A protein surface that mixes charged, greasy and almost bare patches poses several chemical problems at once. Here arginines lie among leucine, phenylalanine, alanine and glycine, across helices, loops and a strand, and a binder has to match them all from one scaffold. The target is a dinitrogenase iron-molybdenum cofactor biosynthesis protein from Myxococcia, possibly a single domain of it, and the binder is a nanobody. All structures and binding effects described here are predicted by computation, not measured.

Target: MSGRLALPVRDGEGLQARLDAHFGRAPAFVVVDPDGTEPPRRLVNDGAQAEHGAGIGAAALLLRHGVTAVAAERFGPKAEQALRAGGVALFLAPGGLTVAEVLERFRAGTLARHERKVY

Starting nanobody: QVQLVESGGGLVQAGGSLRLSCAASGRTSSIASMGWFRQAPGKERDIVAAINVGSGYTYYADSVKGRFTISRDNAKNTVYLQMNSLKPEDTAVYYCNAKTRGAGPYDYTNSWGQGTQVTVSS

Predicted starting complex, target first:
């Protein structure tokens, strides 16, 4: 029943990991329970080095793991479409923040939603 | 708040077809996406297909693309998975999933059905 927030990270562990600016090319994702009941999980992004489709591969990884929200600095258009098809809420967060800092803003409701118009 | 009931599973020979249904009830206006996951013995639950309620855009895992089709009946809050050209590796428990926004500003949750068994014999 609880949600799962995923963040692309470039280095560090758990809550001390720092956001990577590039969603699809991040070496890993940290997945957190915003309610704080589960420890952070690390998901290796095996497709980060792919010549093509890194964003789609990253989105597929997160969808496989039941992610309900993602906070990242940027989303590629195909990755965004795949995540939205899977019902994932998208938020904007600057690269370089720690997971702890982003989670604090997420819980406070101060992260901007990444909205997309659907016609 | 959202309840999901799957049906349509069963035993089928390789190359055959099945159609799964998932009916949603409860607070269905909060549903952003519906989809299907599957879990084979000894494996983790993995996504099969999903559909965005608002836009109708679809996602398929590479392993099922071209063989499976997800569709939705908006009036009945029901999602379907048409499974053609079934293979033994499609054998799994299939779970309906709905992603919902809850009451709070950051309540983004999964709702799951109890699952329906699909068995594909060679």
């Amino acid at each position: 029943m609880s949600g799962r927030l995923a963040l692309p990270v470039r280095d560090g562990e758990g809550l001390q990991a720092r956001l990577d600016a590039h969603f699809g090319r991040a070496p890993a994702f940290v997945v957190v329970d915003p309610d704080g009941t589960e420890p952070p999980r690390r998901l290796v992004n095996d497709g980060a080095q792919a010549e093509h489709g890194a964003g789609i591969g990253a989105a597929a990884l997160l969808l496989r793991h039941g992610v309900t929200a993602v906070a990242a600095e940027r989303f590629g258009p195909k990755a965004e479409q795949a995540l939205r098809a899977g019902g994932v809420a998208l938020f904007l967060a600057p690269g370089g923040l720690t997971v702890a800092e982003v989670l604090e803003r997420f819980r406070a409701g101060t992260l901007a939603r990444h909205e997309r118009k659907v016609y | 708040q959202v309840q999901l009931v799957e049906s349509g599973g069963g035993l089928v020979q390789a190359g055959g077809s099945l159609r799964l249904s998932c009916a949603a009830s409860g607070r269905t206006s909060s549903i952003a996406s519906m989809g299907w996951f599957r879990q084979a013995p000894g494996k983790e639950r993995d996504i099969v297909a999903a559909i965005n309620v608002g836009s109708g855009y679809t996602y398929y895992a590479d392993s099922v693309k071209g063989r499976f089709t997800i569709s939705r009946d908006n009036a009945k809050n029901t999602v379907y998975l048409q499974m053609n050209s079934l293979k033994p590796e499609d054998t799994a428990v299939y779970y309906c999933n709905a992603k919902t926004r809850g009451a709070g500003p950051y309540d983004y949750t999964n709702s799951w059905g109890q699952g329906t068994q699909v068995t594909v014999s060679s």

Residues are numbered sequentially along each chain, without an antibody numbering scheme. Each trial is compared with the reference, the best design so far, which is initially the starting nanobody.

Swap in valine in place of Asn52, in CDR2, and the binder is predicted to end up much weaker. The asparagine lies against the target's Arg84 and Ala85 and hydrogen-bonds to the backbone of both. The variant cannot be placed reliably on the target. Valine has no side-chain amide and branches close to the main chain, either of which could spoil this close approach.

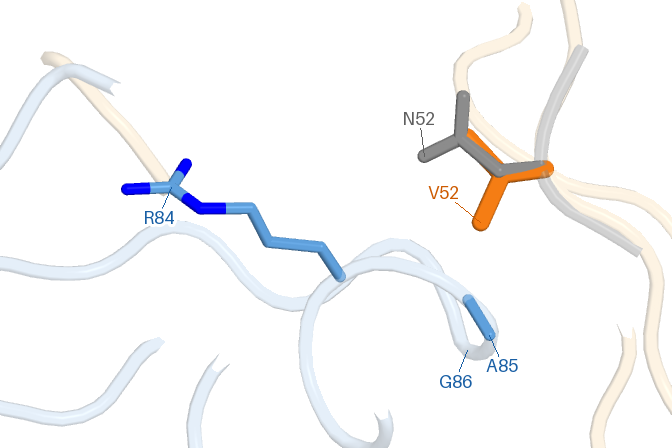
Valine in place of Asn52, overlaid on the reference pose near Arg84, Ala85 and Gly86, with the old side chain gray, the new one orange and target residues blue. In every panel, a dashed line is a polar contact in that particular model; a bond that most other predictions lack is treated as absent in the text.

Relative to the reference, aspartate in place of Asn110, in CDR3, makes the predicted interaction much weaker. Asn110 hydrogen-bonds to the backbone of the target's Gly66, whereas the variant has no dependable binding geometry. Aspartate keeps the shape but adds a charge and cannot donate a hydrogen bond, which suggests that the donor matters.

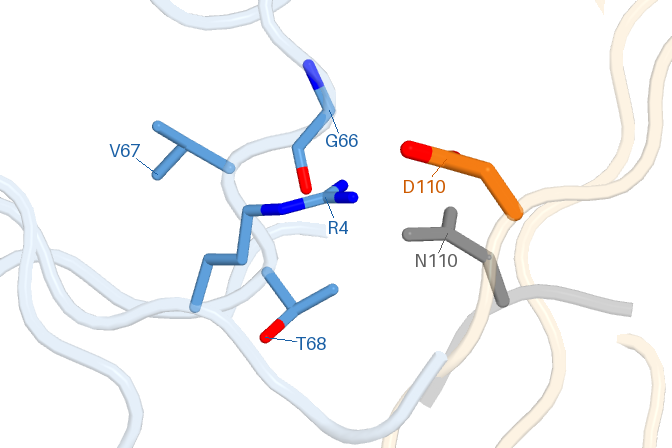
Aspartate in place of Asn110, near the target's Gly66, Val67 and Thr68.

The next trial puts leucine in place of Tyr59, histidine in place of Lys99 and glycine in place of Asn110. The computed outcome is a decline. In the reference, Tyr59 of CDR2 rests on the target's Leu63, while Lys99 of CDR3 lies along Thr68, Gly86 and Gly87 and bonds to the Gly86 backbone. The variant's placement is uncertain, and with the Asn110 amide also gone, no single swap can be blamed.

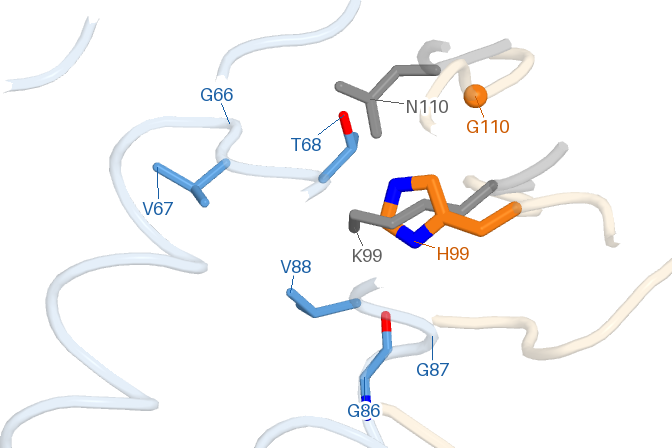
Histidine in place of Lys99 and glycine in place of Asn110, near the target's Gly66, Thr68 and Gly86.

With arginine in place of Asn52, tryptophan in place of Lys99 and glycine in place of Thr109, the binder is expected to be far weaker. No convincing complex emerges. Larger side chains replace two that bond to target backbone, and CDR3 gives up the threonine that touches the target's Met1. Crowding is plausible but unproven.

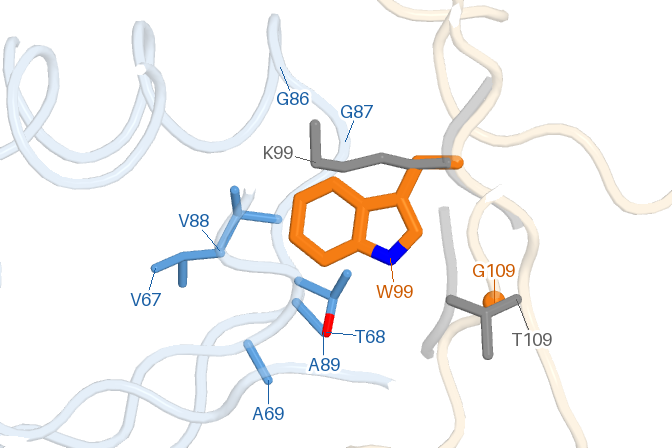
Tryptophan in place of Lys99 and glycine in place of Thr109, overlaid on the reference pose near the target's Thr68, Gly86 and Gly87.

Tyrosine in place of Ser33, in CDR1, weakens the modelled interaction. The serine sits against the target's Gly86 and hydrogen-bonds to the backbone of Ala85 and Gly87. The variant has no settled position, probably because a ring needs more room than this spot offers.

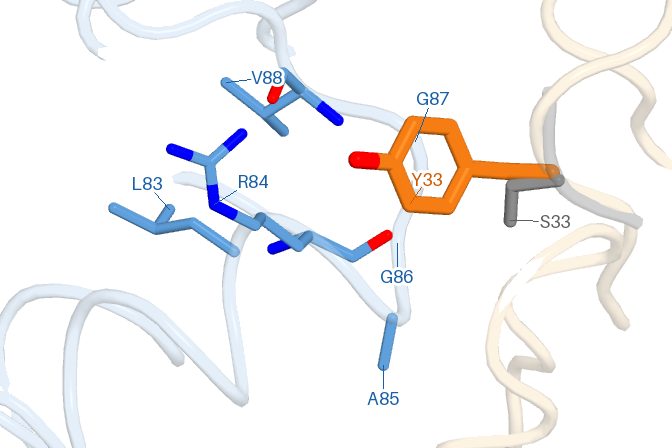
Tyrosine in place of Ser33, overlaid on the reference pose near the target's Ala85, Gly86 and Gly87.

Another trial puts glycine in place of Ser55, in CDR2. The predicted outcome is a large improvement, and this design becomes the reference. Neither residue keeps a steady contact with the target, so the effect appears indirect. The binder's Tyr57 gains packing against the target's Arg84 and Ala85, while Asn52 stops packing against Arg84. Glycine permits backbone angles that other residues resist, and may let the loop settle more comfortably.

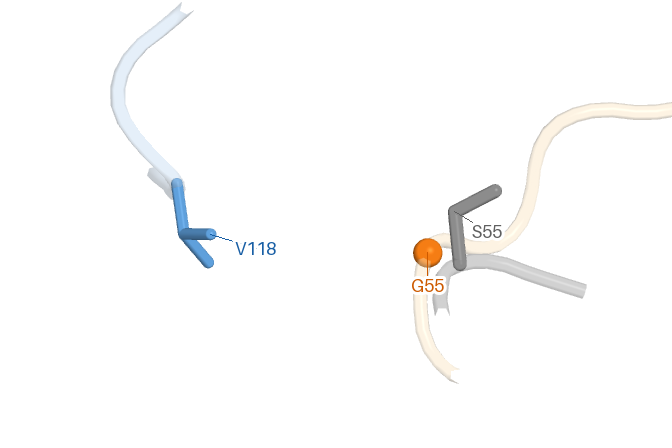
Glycine in place of Ser55, shown with the target's Val118.

Swap in threonine in place of Ala32, in CDR1, and the binder is predicted to bind much like the reference. Alanine has no lasting contact, and threonine only grazes the target's Gly87. There seems to be room but little to gain, so alanine stays.

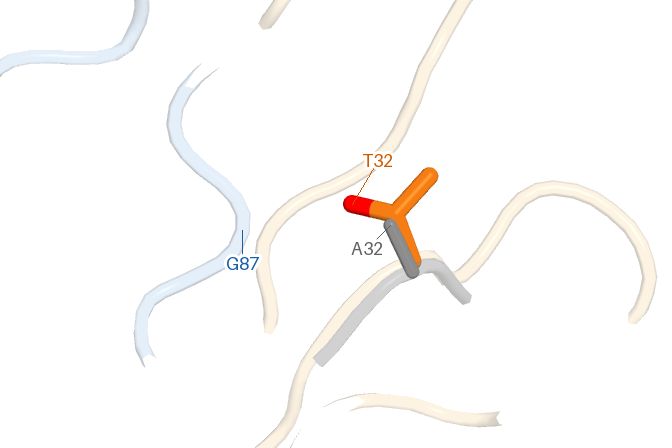
Threonine in place of Ala32, beside the target's Gly87.

Relative to the reference, leucine in place of Ile51, isoleucine in place of Tyr57 and arginine in place of Tyr59 make the computed interaction far weaker. Ile51 only brushes the target's Ala85, but Tyr57 covers Gln81, Arg84 and Ala85, and Tyr59 covers Leu63 and Ala82. The variant cannot be positioned with confidence. Losing both broad rings from this helical surface is a likely cause, though the swaps are not separated.

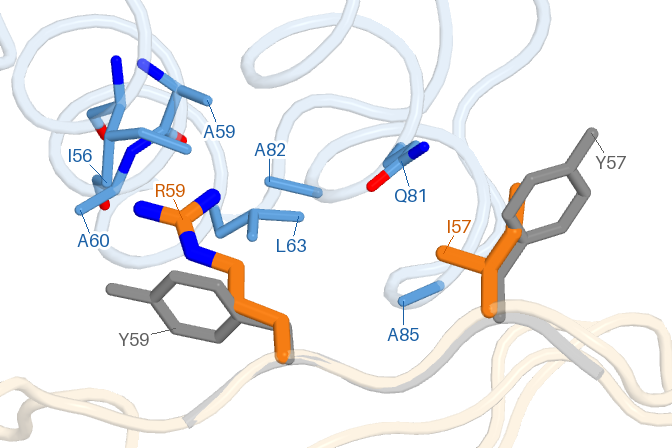
Isoleucine in place of Tyr57 and arginine in place of Tyr59, overlaid on the reference pose near the target's Leu63, Gln81, Ala82 and Ala85.

The binder next receives tryptophan in place of Ile51, asparagine in place of Arg101 and aspartate in place of Asn110. Predicted binding declines steeply, and the complex is poorly defined. Arg101 of CDR3 lies near the like charge of the target's Arg113, so neutralizing it might be expected to help. Any benefit is hidden, however, by added bulk near Ala85 or by the aspartate, already costly alone.

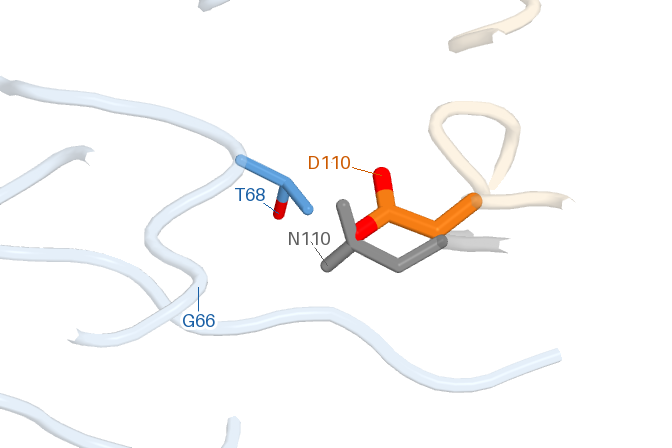
Aspartate in place of Asn110, near the target's Gly66 and Thr68.

With valine in place of Ser33, the binder is modelled as much weaker and finds no reliable seat. In this reference the serine bonds to the backbone of the target's Ala85 and lies against Gly86. Valine, like tyrosine, is bulkier than serine, which again points to a shortage of space.

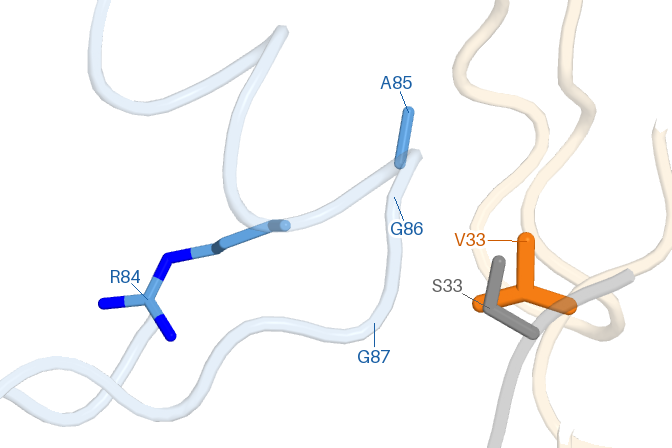
Valine in place of Ser33, near the target's Ala85, Gly86 and Gly87.

Glutamate in place of Thr58, isoleucine in place of Pro105 and phenylalanine in place of Tyr106 together weaken the predicted interaction. Position 58 skims the target's Ala85 before and after, while position 105 loses a light touch on the target's Phe106. The binder's ring at 106 keeps that same partner but trades the target's Pro34 and Arg107 for Phe91. This rearrangement of CDR3 may be the cost, but the contacts do not settle it.

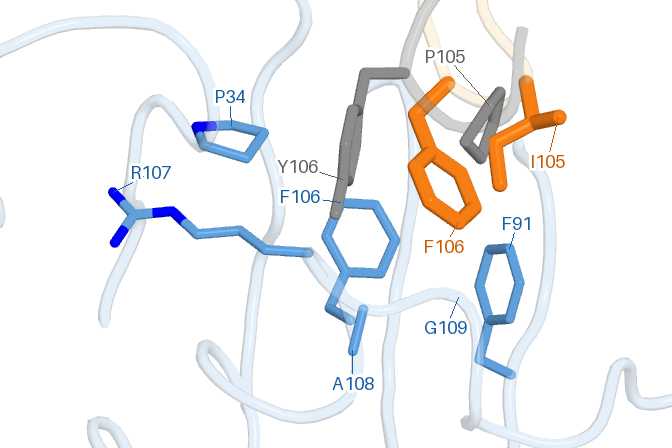
Isoleucine in place of Pro105 and phenylalanine in place of Tyr106, near the target's Pro34, Phe91, Phe106 and Arg107.

A further trial puts tryptophan in place of Lys99, leucine in place of Tyr106 and phenylalanine in place of Asp107. The computed outcome is a large decline, with no trustworthy complex. Asp107 scarcely reaches the target's Met1, but the other swaps remove the lysine's bond to Gly86 and the ring lying on the target's Pro34, Phe106 and Arg107. Either loss could contribute.

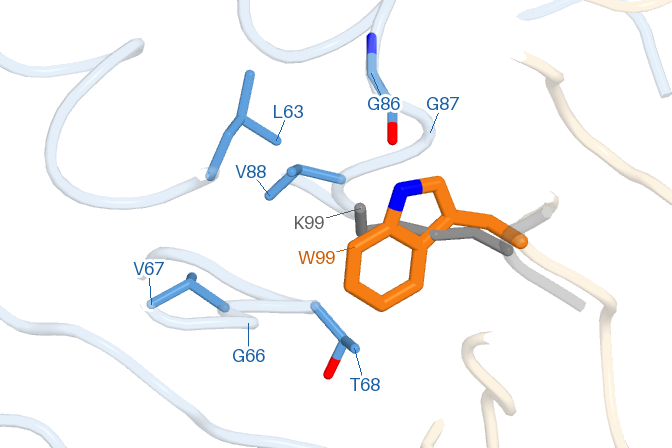
Tryptophan in place of Lys99, near the target's Thr68, Gly86 and Gly87.

Swap in phenylalanine in place of Asn52, glycine in place of Arg101 and leucine in place of Tyr108, and the binder is predicted to end up far weaker, its orientation unresolved. The like charge near the target's Arg113 goes, but so does the tyrosine resting on Thr68 and Ala89. The ring at 52 may also crowd the main-chain hydrogen bond to Ala85. Their separate effects are unknown.

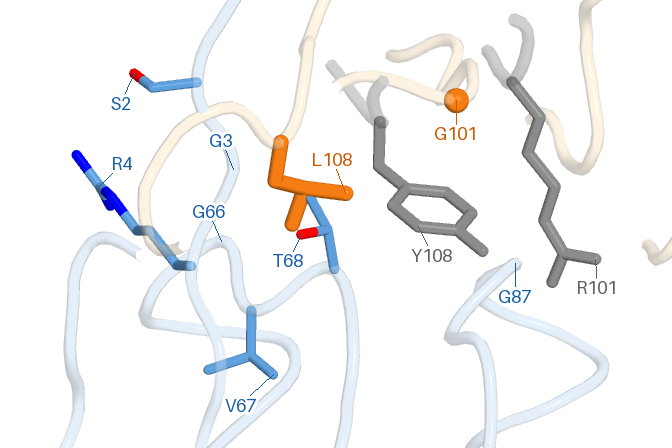
Glycine in place of Arg101 and leucine in place of Tyr108, overlaid on the reference pose near the target's Gly3, Thr68 and Gly87.

Relative to the reference, tryptophan in place of Lys99 alone makes the modelled interaction much weaker. The lysine bonds to the backbone of the target's Gly86 and runs along Gly87, while the variant has no clear fit. This swap could by itself account for the earlier losses that include it. A slender, flexible chain seems to suit this loop better than a rigid ring, as the histidine variant also suggests.

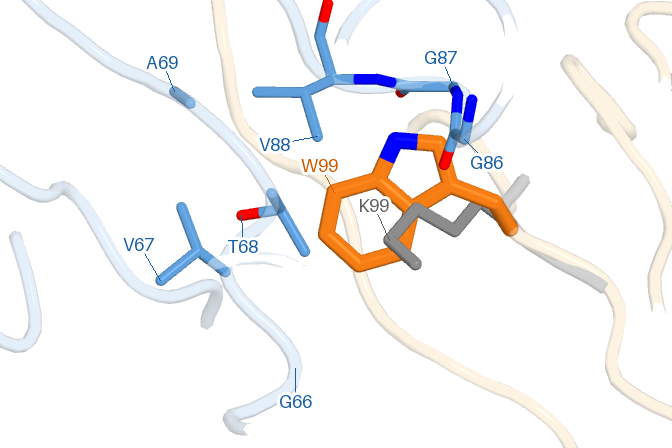
Tryptophan in place of Lys99, overlaid on the reference pose near the target's Thr68, Gly86 and Gly87.

The binder then receives glycine in place of Ser33, glutamine in place of Arg101 and serine in place of Thr109. The predicted outcome is an improvement, and all three are carried forward. Gln101 replaces the like-charge pairing with a hydrogen bond to the target's Arg113, bonds to the Gly87 backbone and rests on Ala89. Gly33 gives up the serine's hydrogen bond and only skims Ala85 through Gly87, while Ser109 lightly touches Met1 and Thr68.

Elsewhere, the binder's Ala32 settles against Gly87, Tyr108 gains a main-chain bond to Gly3, and Lys99 gains contact with Val88 but loses its bond to Gly86. Those two lost hydrogen bonds are evidently dispensable in this combination. Glutamine offers the clearest chemical explanation, though no swap is isolated.

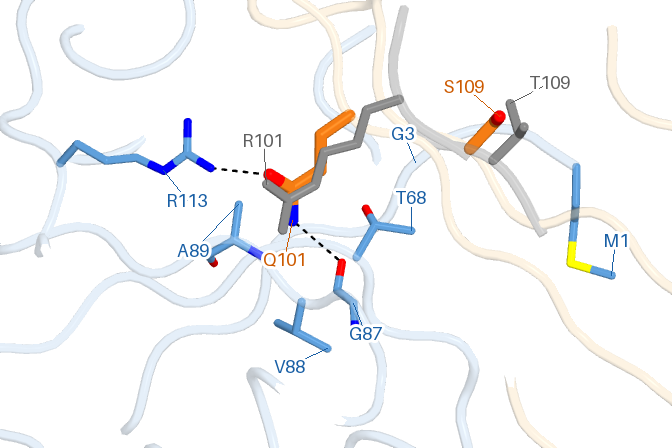
Glutamine in place of Arg101 and serine in place of Thr109, near the target's Met1, Thr68, Gly87, Ala89 and Arg113.

The best design overall thus carries Gly33, Gly55, Gln101 and Ser109. It is predicted to bind far better than the starting nanobody, with moderate confidence in its interface.

Final nanobody: QVQLVESGGGLVQAGGSLRLSCAASGRTSSIAGMGWFRQAPGKERDIVAAINVGGGYTYYADSVKGRFTISRDNAKNTVYLQMNSLKPEDTAVYYCNAKTQGAGPYDYSNSWGQGTQVTVSS

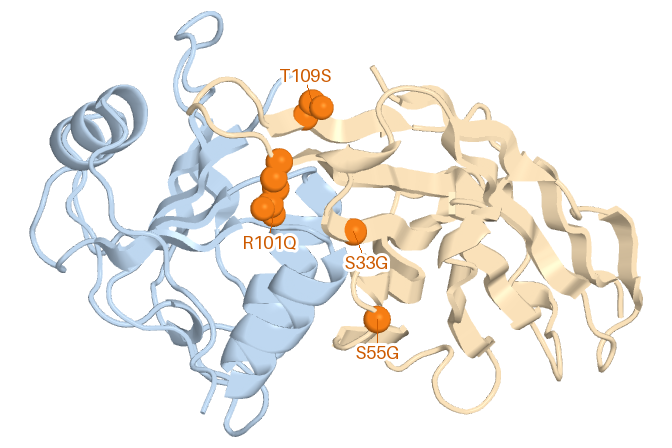
The final complex, with the target pale blue, the binder pale orange and the side chains that differ from the start as orange spheres.

The predictions favor a binder that fits closely around the target's Ala85, Gly86 and Gly87. That means a very small residue at binder position 33, asparagine at 52 and a slender lysine at 99, with glycine at 55 apparently helping CDR2 to settle. Asn110 supplies a likely donor to the Gly66 backbone, and a neutral glutamine at 101 appears to suit Arg113.

Around this center, the models retain tyrosines at 57 and 59 against the helix bearing Gln81 to Ala85, and at 106 and 108 against the target's Pro34, Ala89 and Phe106, although these are changed only in combination. In the framework, Phe37 and Ile47 cover the target's Leu63 and Asp46 pairs with Arg64, all untested. The swaps most clearly disfavored are added bulk at 33, valine at 52, tryptophan at 99 and aspartate at 110.